# Side-chain changes in an antibody Fv against a DUF4926 domain

The site on this DUF4926 domain-containing protein from Xanthomonadaceae posed a mixed chemical problem: a binder had to cover exposed hydrophobic strands while accommodating the arginines, glutamate and loop backbone around them. All structures and binding effects described here were predicted, and none was measured.

Target sequence: MSAIRELDVVRVISLEGMRCGLEERYARAPRIGDIAAVVMLLRAPKHADGYLCECVAEDGATCWLATFPRGSIEAVVATP

Starting Fv: VH: QVQLQQSGTELKKPGASVKISCKATGYNFRMAFIEWIKQRPGHGLEWIGEIFTGDGDTNYNENFKGKATFTANTSSNTVYMQLSSLTSEDSAVYYCARRLGEYSADYWGQGTLVTVSA VL: DIVMTQSQKFMSTSVGDRVSVTCKASQNIGGYYAWYQEKPGQSPKTLIYSDSYLKSGVPDRFTGSASGTDFTLTITNVQSEDLAEYFCQQHYSHPYTFGGGTKLEIK

The two are predicted to dock like this:
């Protein structure tokens, strides 16, 4: 299982452990199946890392911004 | 990658106004707050306020209400801070910084020196 | 306003040492604190976001910790490039106030 880094594209596969501290600021809450980009890697020496992710709507506006643990997201690999 | 590029040094007289720009590149401009921070020698860092670039909502430190005004132009990915009625107390380096969600600033501009003298 | 106090304005150390920069908040701020480094002639850089999270690219010899309203930035194996002023900040409530700064000198 490869490491997830800033700017990687991920799919939300679980809402377990998700944190969305400013949900009223954005259009909606995260949903399983959403595609998002990792915009900040939250590294912690004594506990699990966090992945702040942005989901973008079709018009370019931010749908949501939320932090996920590694187990709640999976990398999306583009196919040729 | 993420970069905040600020406009250049400003030399102003008391009573004038100045408008500082902060151009953001490398991320979706509308997802973040842009904060403004004042640094004077011997006074450390002062938080002026922030603007959420998604909707233009602003929050000002009470000490800067009436002094600072933030605006954003989403077509140019640029945030502006205007300082009005300049005095020598406004002479400082001003930084813009990006803030995501409930986290603190992660990227800072290079700073803009404003000098106010008669 | 929440006051962030860095009681040590100056600290002096040597390459290879361990040093701790401290900061105290005037009230409970949870994990909503940050640490910034400002080197001479450069803009501030983020070291620690929130709740001791390191920014990507920051050396792991920098660590943040908290006990109640006392926050500590610890630098182990100090290097000459660590010559800087270090600021704490709370981002719990507006205005997001900074500590007064601690200048670290390297002998």
């Amino acid at each position: 299982m490869s490491a997830i880094r800033e700017l990687d594209v991920v799919r939300v596969i679980s809402l377990e452990g998700m944190r969305c501290g400013l949900e009223e600021r954005y259009a909606r809450a995260p949903r399983i199946g959403d595609i998002a980009a990792v915009v900040m890697l939250l590294r912690a020496p004594k506990h699990a890392d966090g992945y702040l992710c942005e989901c973008v709507a079709e018009d370019g506006a931010t749908c949501w911004l939320a932090t996920f643990p590694r187990g709640s997201i999976e990398a999306v690999v583009a196919t040729p | 990658q993420v970069q905040l590029q600020q406009s250049g040094t400003e030399l102003k007289k008391p009573g004038a106004s100045v408008k500082i720009s902060c151009k953001a590149t490398g991320y979706n401009f509308r997802m973040a707050f842009i904060e403004w921070i004042k640094q004077r020698p011997g006074h450390g860092l002062e938080w002026i306020g922030e603007i959420f670039t998604g909707d233009g909502d602003t929050n000002y430190n009470e000490n800067f209400k009436g002094k600072a005004t933030f605006t954003a132009n989403t077509s140019s990915n640029t945030v502006y801070m205007q300082l009005s009625s300049l005095t020598s107390e406004d002479s400082a380096v001003y930084y813009c910084a990006r803030r995501l969600g409930e986290y603190s600033a992660d990227y800072w501009g290079q700073g803009t020196l404003v000098t106010v003298s008669a | 306003d929440i006051v962030m106090t860095q009681s040590q304005k100056f600290m002096s150390t040597s390459v290879g040492d361990r040093v701790s920069v401290t900061c105290k908040a005037s009230q409970n701020i949870g994990g909503y604190y940050a640490w910034y480094q400002e080197k001479p002639g450069q803009s501030p850089k983020t070291l620690i976001y929130s709740d001791s999270y390191l920014k990507s690219g920051v050396p792991d010899r920098f660590t943040g910790s908290a006990s109640g309203t006392d926050f500590t930035l610890t630098i182990t194996n100090v290097q000459s490039e660590d010559l800087a002023e270090y600021f704490c900040q709370q981002h719990y409530s507006h205005p997001y106030t900074f500590g007064g700064g601690t200048k670290l000198e390297i002998k």

Numbering is sequential along each chain. Binder residues are marked heavy or light, and all others belong to the target. Each trial was compared with its parent, the best design up to that point.

## Trial 1: heavy D57E and light Y53A

Heavy D57E in CDR-H2 with light Y53A in CDR-L2 gave a poorer predicted binder. Heavy Glu57 kept the salt bridge to Arg25, but light Ala53 reached only Leu42, whereas the tyrosine had also covered Arg43 and Ala44. The lost packing was a plausible cause, though neither change was isolated.

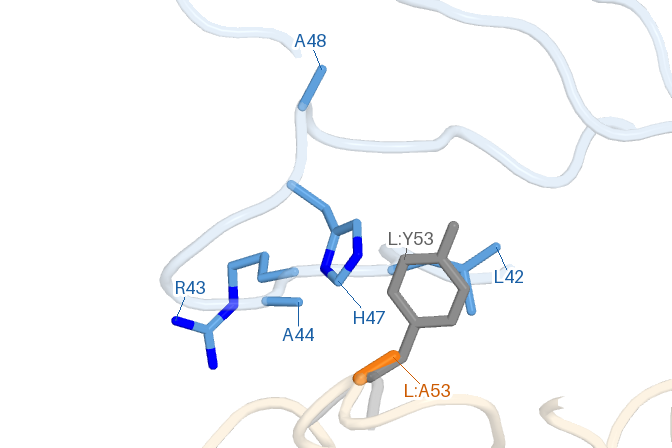
Light Y53A beside Leu42, Arg43 and Ala44, with the old side chain gray, the new one orange and target residues blue. Throughout, dashed lines are the polar contacts of just the one model drawn; the text goes by what most predictions agree on, which may be fewer bonds.

## Trial 2: heavy D57N and heavy E102S

Combining heavy D57N with heavy E102S in CDR-H3 was predicted to be severely damaging. Heavy Asn57 only grazed Arg25, and heavy Ser102 found no stable partner to replace Arg19. Both positions thus gave up their salt bridges to target arginines.

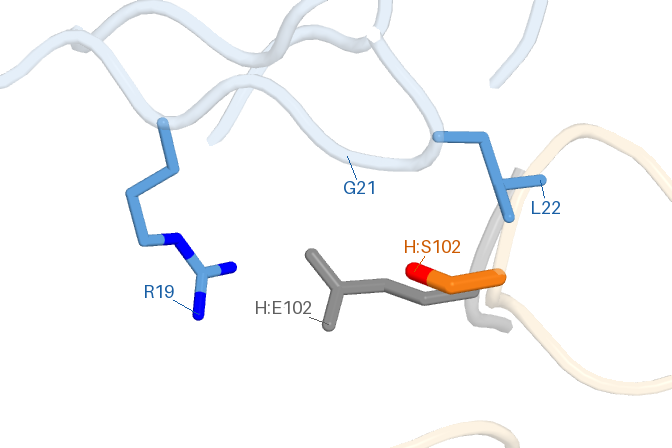
Heavy E102S near Arg19, Gly21 and Leu22.

## Trial 3: heavy M31I

Heavy M31I in CDR-H1 was inferior by the score. Isoleucine kept methionine's contacts with Tyr26, Glu54 and Thr62 but lost Val39, perhaps because the branched side chain had less reach. Other contacts shifted too, and a new salt bridge from light Asp60 to Arg43 did not compensate.

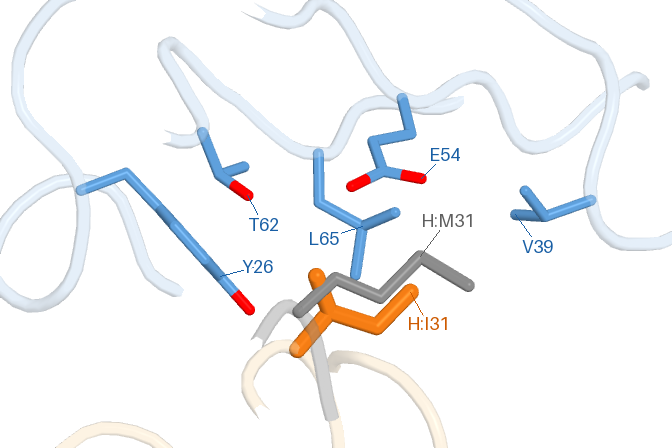
Heavy M31I among Tyr26, Val39, Glu54 and Thr62.

## Trial 4: heavy D55E and heavy E102S

With heavy D55E in CDR-H2 and heavy E102S, the design was far less likely to bind, by the model. Heavy Glu55 still paired with Arg25. Heavy Ser102 lay against Gly21 and hydrogen-bonded to the Leu22 backbone, but gave up the Arg19 salt bridge. This loss, shared with trial 2, suggested that heavy position 102 needed an acid.

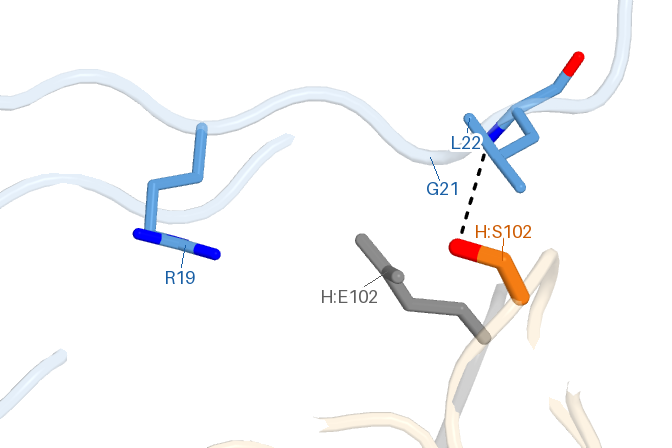
Heavy E102S beside Arg19, Gly21 and Leu22.

## Trial 5: heavy N28R

Heavy N28R in CDR-H1 was predicted to be advantageous and was carried forward. Asparagine had hydrogen-bonded to Glu54, Thr62 and the Gly60 backbone. Arginine kept the Gly60 bond, formed a salt bridge with Glu54 and reached Val56. Its charge and length probably outweighed the contacts lost at Tyr26 and Thr62.

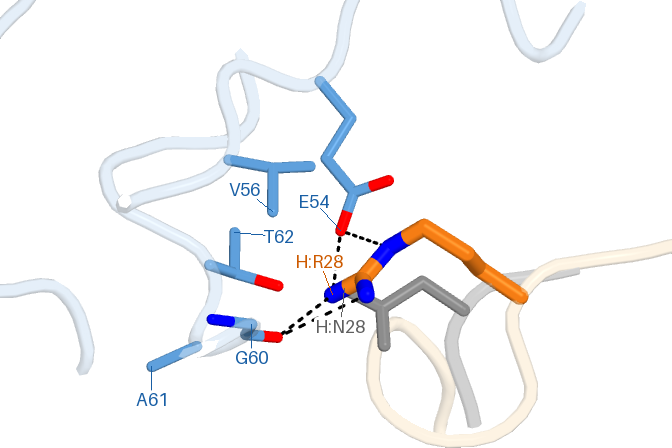
Heavy N28R with Glu54, Val56 and Gly60.

## Trial 6: heavy R28Y and light Y49P

Heavy R28Y with the framework change light Y49P produced a poorer predicted binder. Heavy Tyr28 held Gly60 but lost Glu54 and Val56, while light Pro49 kept Met40 and lost Leu42. Either the missing charge pair or the proline could have been responsible.

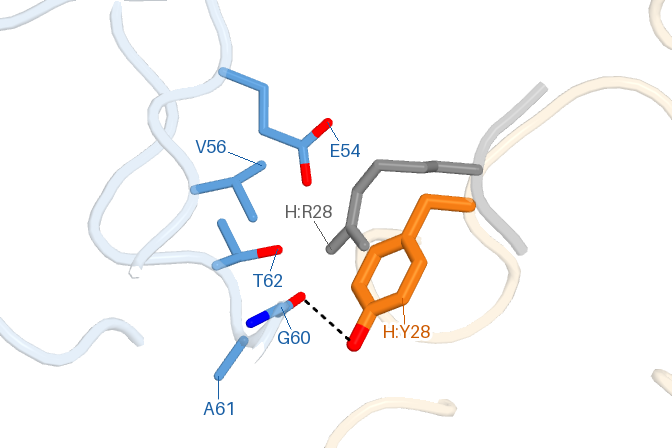
Heavy R28Y near Glu54, Val56 and Gly60.

## Trial 7: heavy G101Y

Heavy G101Y in CDR-H3 was far inferior by the score. Glycine had scarcely met the target, whereas tyrosine hydrogen-bonded to the backbone from Arg19 to Gly21 and packed against Leu52 and Leu65. These gains did not explain the result. Crowding may have, since heavy Phe33 lost Leu22 and heavy Glu102 lost Gly21.

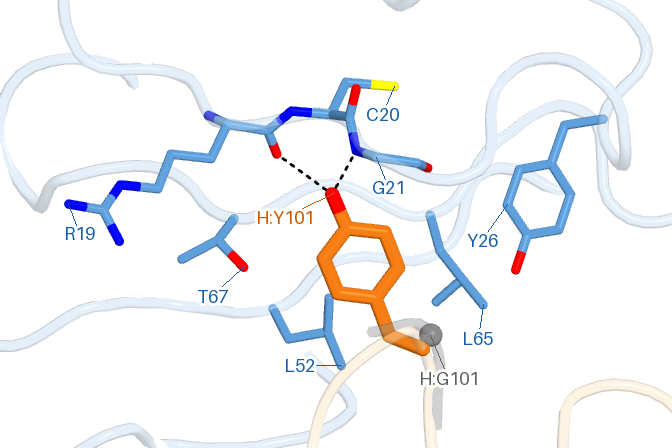
Heavy G101Y among Arg19, Cys20, Gly21, Leu52 and Leu65.

## Trial 8: heavy L100Y and heavy Y103L

The CDR-H3 changes heavy L100Y and Y103L made a much poorer predicted binder. Heavy Tyr100 added Leu65 to its packing, but heavy Leu103 lost Leu52 and the hydrogen bond to Thr67. Heavy Met31 also left Val39 and Glu54. The hydrophobic strands appeared sensitive to where the aromatic ring sat.

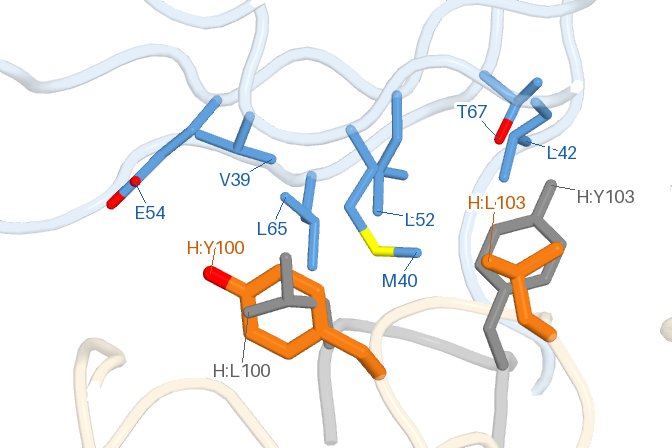
Heavy L100Y and Y103L over Val39, Met40, Leu42, Leu52 and Thr67.

## Trial 9: heavy F52G and heavy Y103F

Together, heavy F52G in CDR-H2 and heavy Y103F were predicted to be damaging. Heavy Gly52 lacked the ring that had rested on Arg25. Heavy Phe103 kept Leu42 and Leu52 but lost Met40 and, having no hydroxyl, the bond to Thr67. The two effects could not be separated.

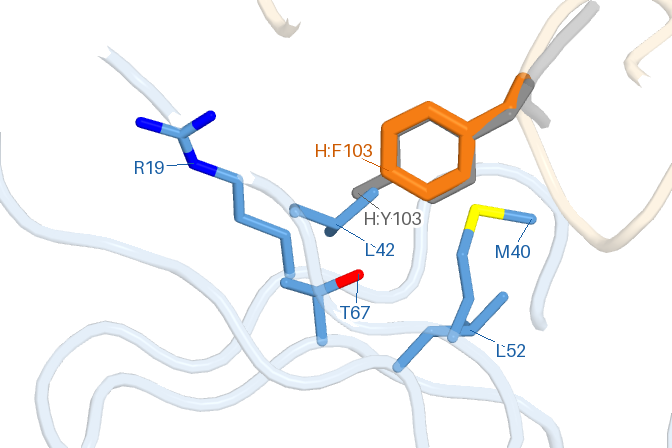
Heavy Y103F with Met40, Leu42, Leu52 and Thr67.

## Trial 10: heavy D55E

Heavy D55E alone was predicted to be tolerated, and the parent was retained. The longer acid only brushed Arg25, so the aspartate's salt bridge seemed dispensable. Although the parent differed, this further implicated heavy E102S in trial 4.

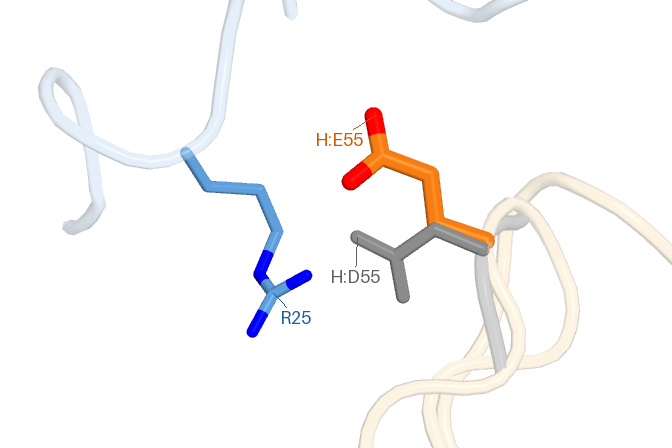
Heavy D55E beside Arg25.

## Trial 11: heavy D57W

Heavy D57W was about level with the parent by the score and was not kept. Tryptophan packed against Arg25 in place of the salt bridge. Aromatic rings can interact favorably with arginine, which may have offset the lost charge.

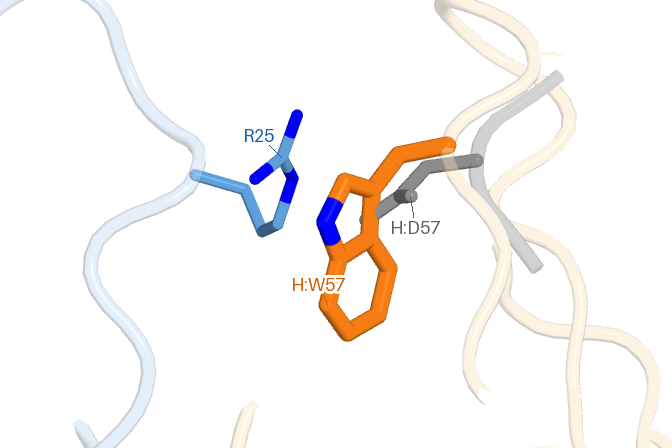
Heavy D57W next to Arg25.

## Trial 12: heavy D57Y

By the model, heavy D57Y left the design about as likely to bind, and the parent stood. Tyrosine likewise traded the salt bridge for packing on Arg25, suggesting that this position did not require an acid.

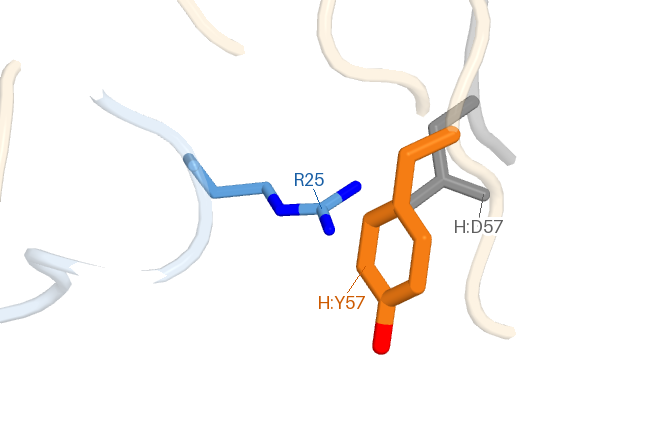
Heavy D57Y with Arg25.

## Trial 13: heavy F33Y and light Y49K

Heavy F33Y in CDR-H1 with light Y49K gave a comparable predicted binder, which was not adopted. Heavy Tyr33 lost the close packing on Leu22 and Arg25, and light Lys49 kept Met40 but not Leu42. Neither original side chain appeared essential.

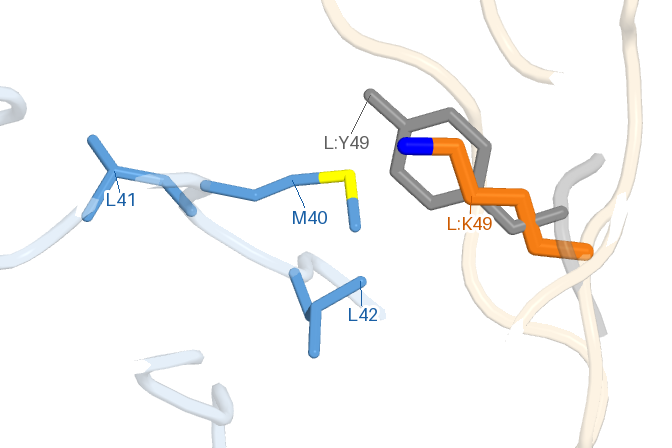
Light Y49K near Met40, Leu41 and Leu42.

## Trial 14: heavy F52Y and heavy E102D

The design with heavy F52Y and E102D was superior by the score and became the parent. Heavy Tyr52 rested on Arg25 as phenylalanine had. Heavy Asp102 kept the Arg19 salt bridge and Gly21 contact while adding Leu22, and heavy Tyr103 gained a hydrogen bond to Arg19. The shorter acid may have fitted this loop more closely, but the credit belonged to the pair.

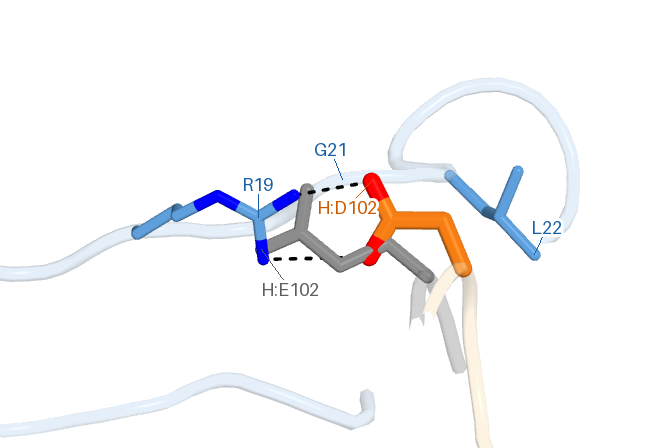
Heavy E102D with Arg19, Gly21 and Leu22.

## Trial 15: light Y32R and light Y49L

Light Y32R in CDR-L1 with light Y49L yielded a better predicted binder, and both were carried forward. Light Arg32 replaced a hydrogen bond to Arg19 with a nearby like charge, and light Leu49 largely withdrew from Met40 and Leu42. Heavy Tyr103 also lost its bond to Arg19. The contacts did not explain the improvement.

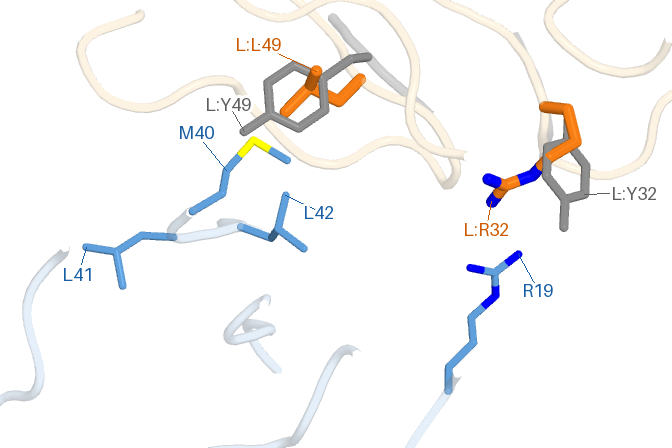
Light Y49L and Y32R with Arg19, Met40 and Leu42.

## Trial 16: heavy R30V

Heavy R30V in CDR-H1 was predicted to be neutral and was not kept. Arginine had hydrogen-bonded to the backbone of Asp59 and Gly60, whereas valine only skimmed Gly60 and Thr62. Those bonds apparently contributed little overall.

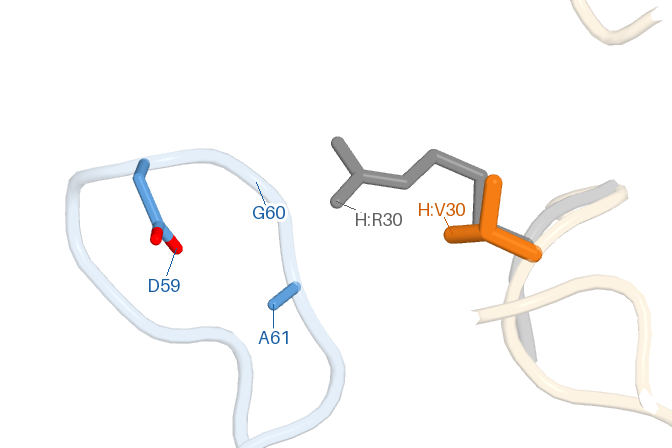
Heavy R30V near Asp59, Gly60 and Ala61.

## Trial 17: heavy Y52V and light Y53R

Heavy Y52V with light Y53R made binding less likely, by the model. Heavy Val52 still touched Arg25. Light Arg53 kept Leu42 and Ala44 and bonded to the Ala48 backbone, but lost Arg43, His47 and Gly50, while light Asp51 lost its backbone bond to His47. As in trial 1, the light Tyr53 ring may have been missed, though a second change was again involved.

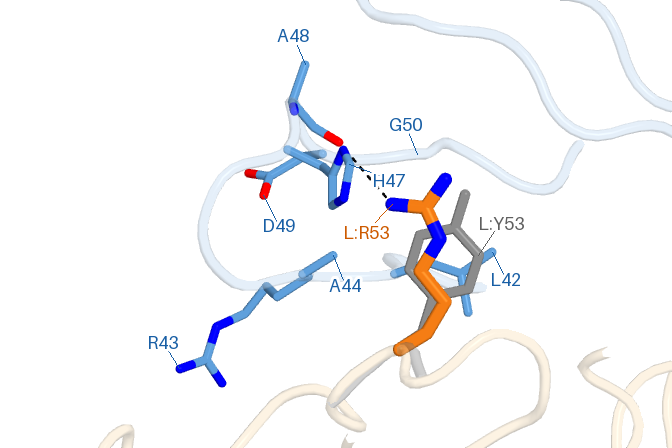
Light Y53R among Leu42, Arg43, Ala44, His47 and Ala48.

## The final design

The best design came from trial 15 and was a far better predicted binder than the start, with a confidently modelled interface. It carried heavy N28R, F52Y and E102D, and light Y32R and Y49L.

Final Fv: VH: QVQLQQSGTELKKPGASVKISCKATGYRFRMAFIEWIKQRPGHGLEWIGEIYTGDGDTNYNENFKGKATFTANTSSNTVYMQLSSLTSEDSAVYYCARRLGDYSADYWGQGTLVTVSA VL: DIVMTQSQKFMSTSVGDRVSVTCKASQNIGGRYAWYQEKPGQSPKTLILSDSYLKSGVPDRFTGSASGTDFTLTITNVQSEDLAEYFCQQHYSHPYTFGGGTKLEIK

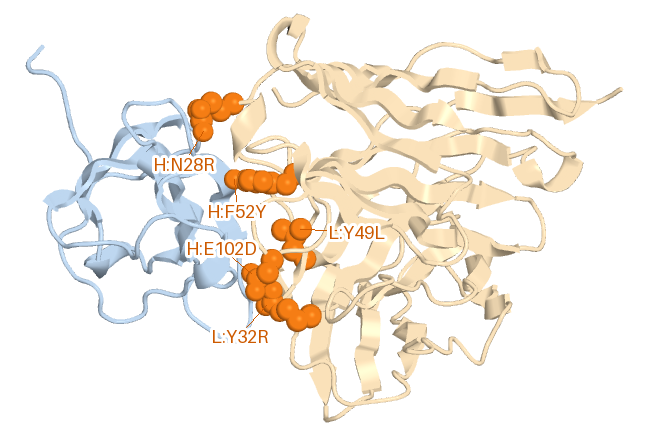
The final complex, with the target pale blue, the binder pale orange and side chains that differ from the start as orange spheres.

## What the predictions favored

The predictions favored complementary charges around a hydrophobic center. Arginine at heavy 28, facing Glu54, was the only gain traced to a single change. An acid at heavy 102, facing Arg19, was supported by paired changes. On the strands, the preferred residues were flexible heavy Met31, aliphatic heavy Leu100 and heavy Tyr103, whose hydroxyl reached Thr67. Paired changes also pointed to aromatic rings at heavy 52, against Arg25, and light 53, against Leu42 and the following loop.

Heavy 30, 55 and 57 each tolerated the loss of a polar contact. Light Arg32 and light Leu49 were favored together, for no evident structural reason.

The predictions argued against a bulky ring at heavy Gly101 and isoleucine at heavy 31. Less directly, they disfavored removing the acid at heavy 102, swapping the side chains at heavy 100 and 103, and removing the rings at heavy 52 or light 53.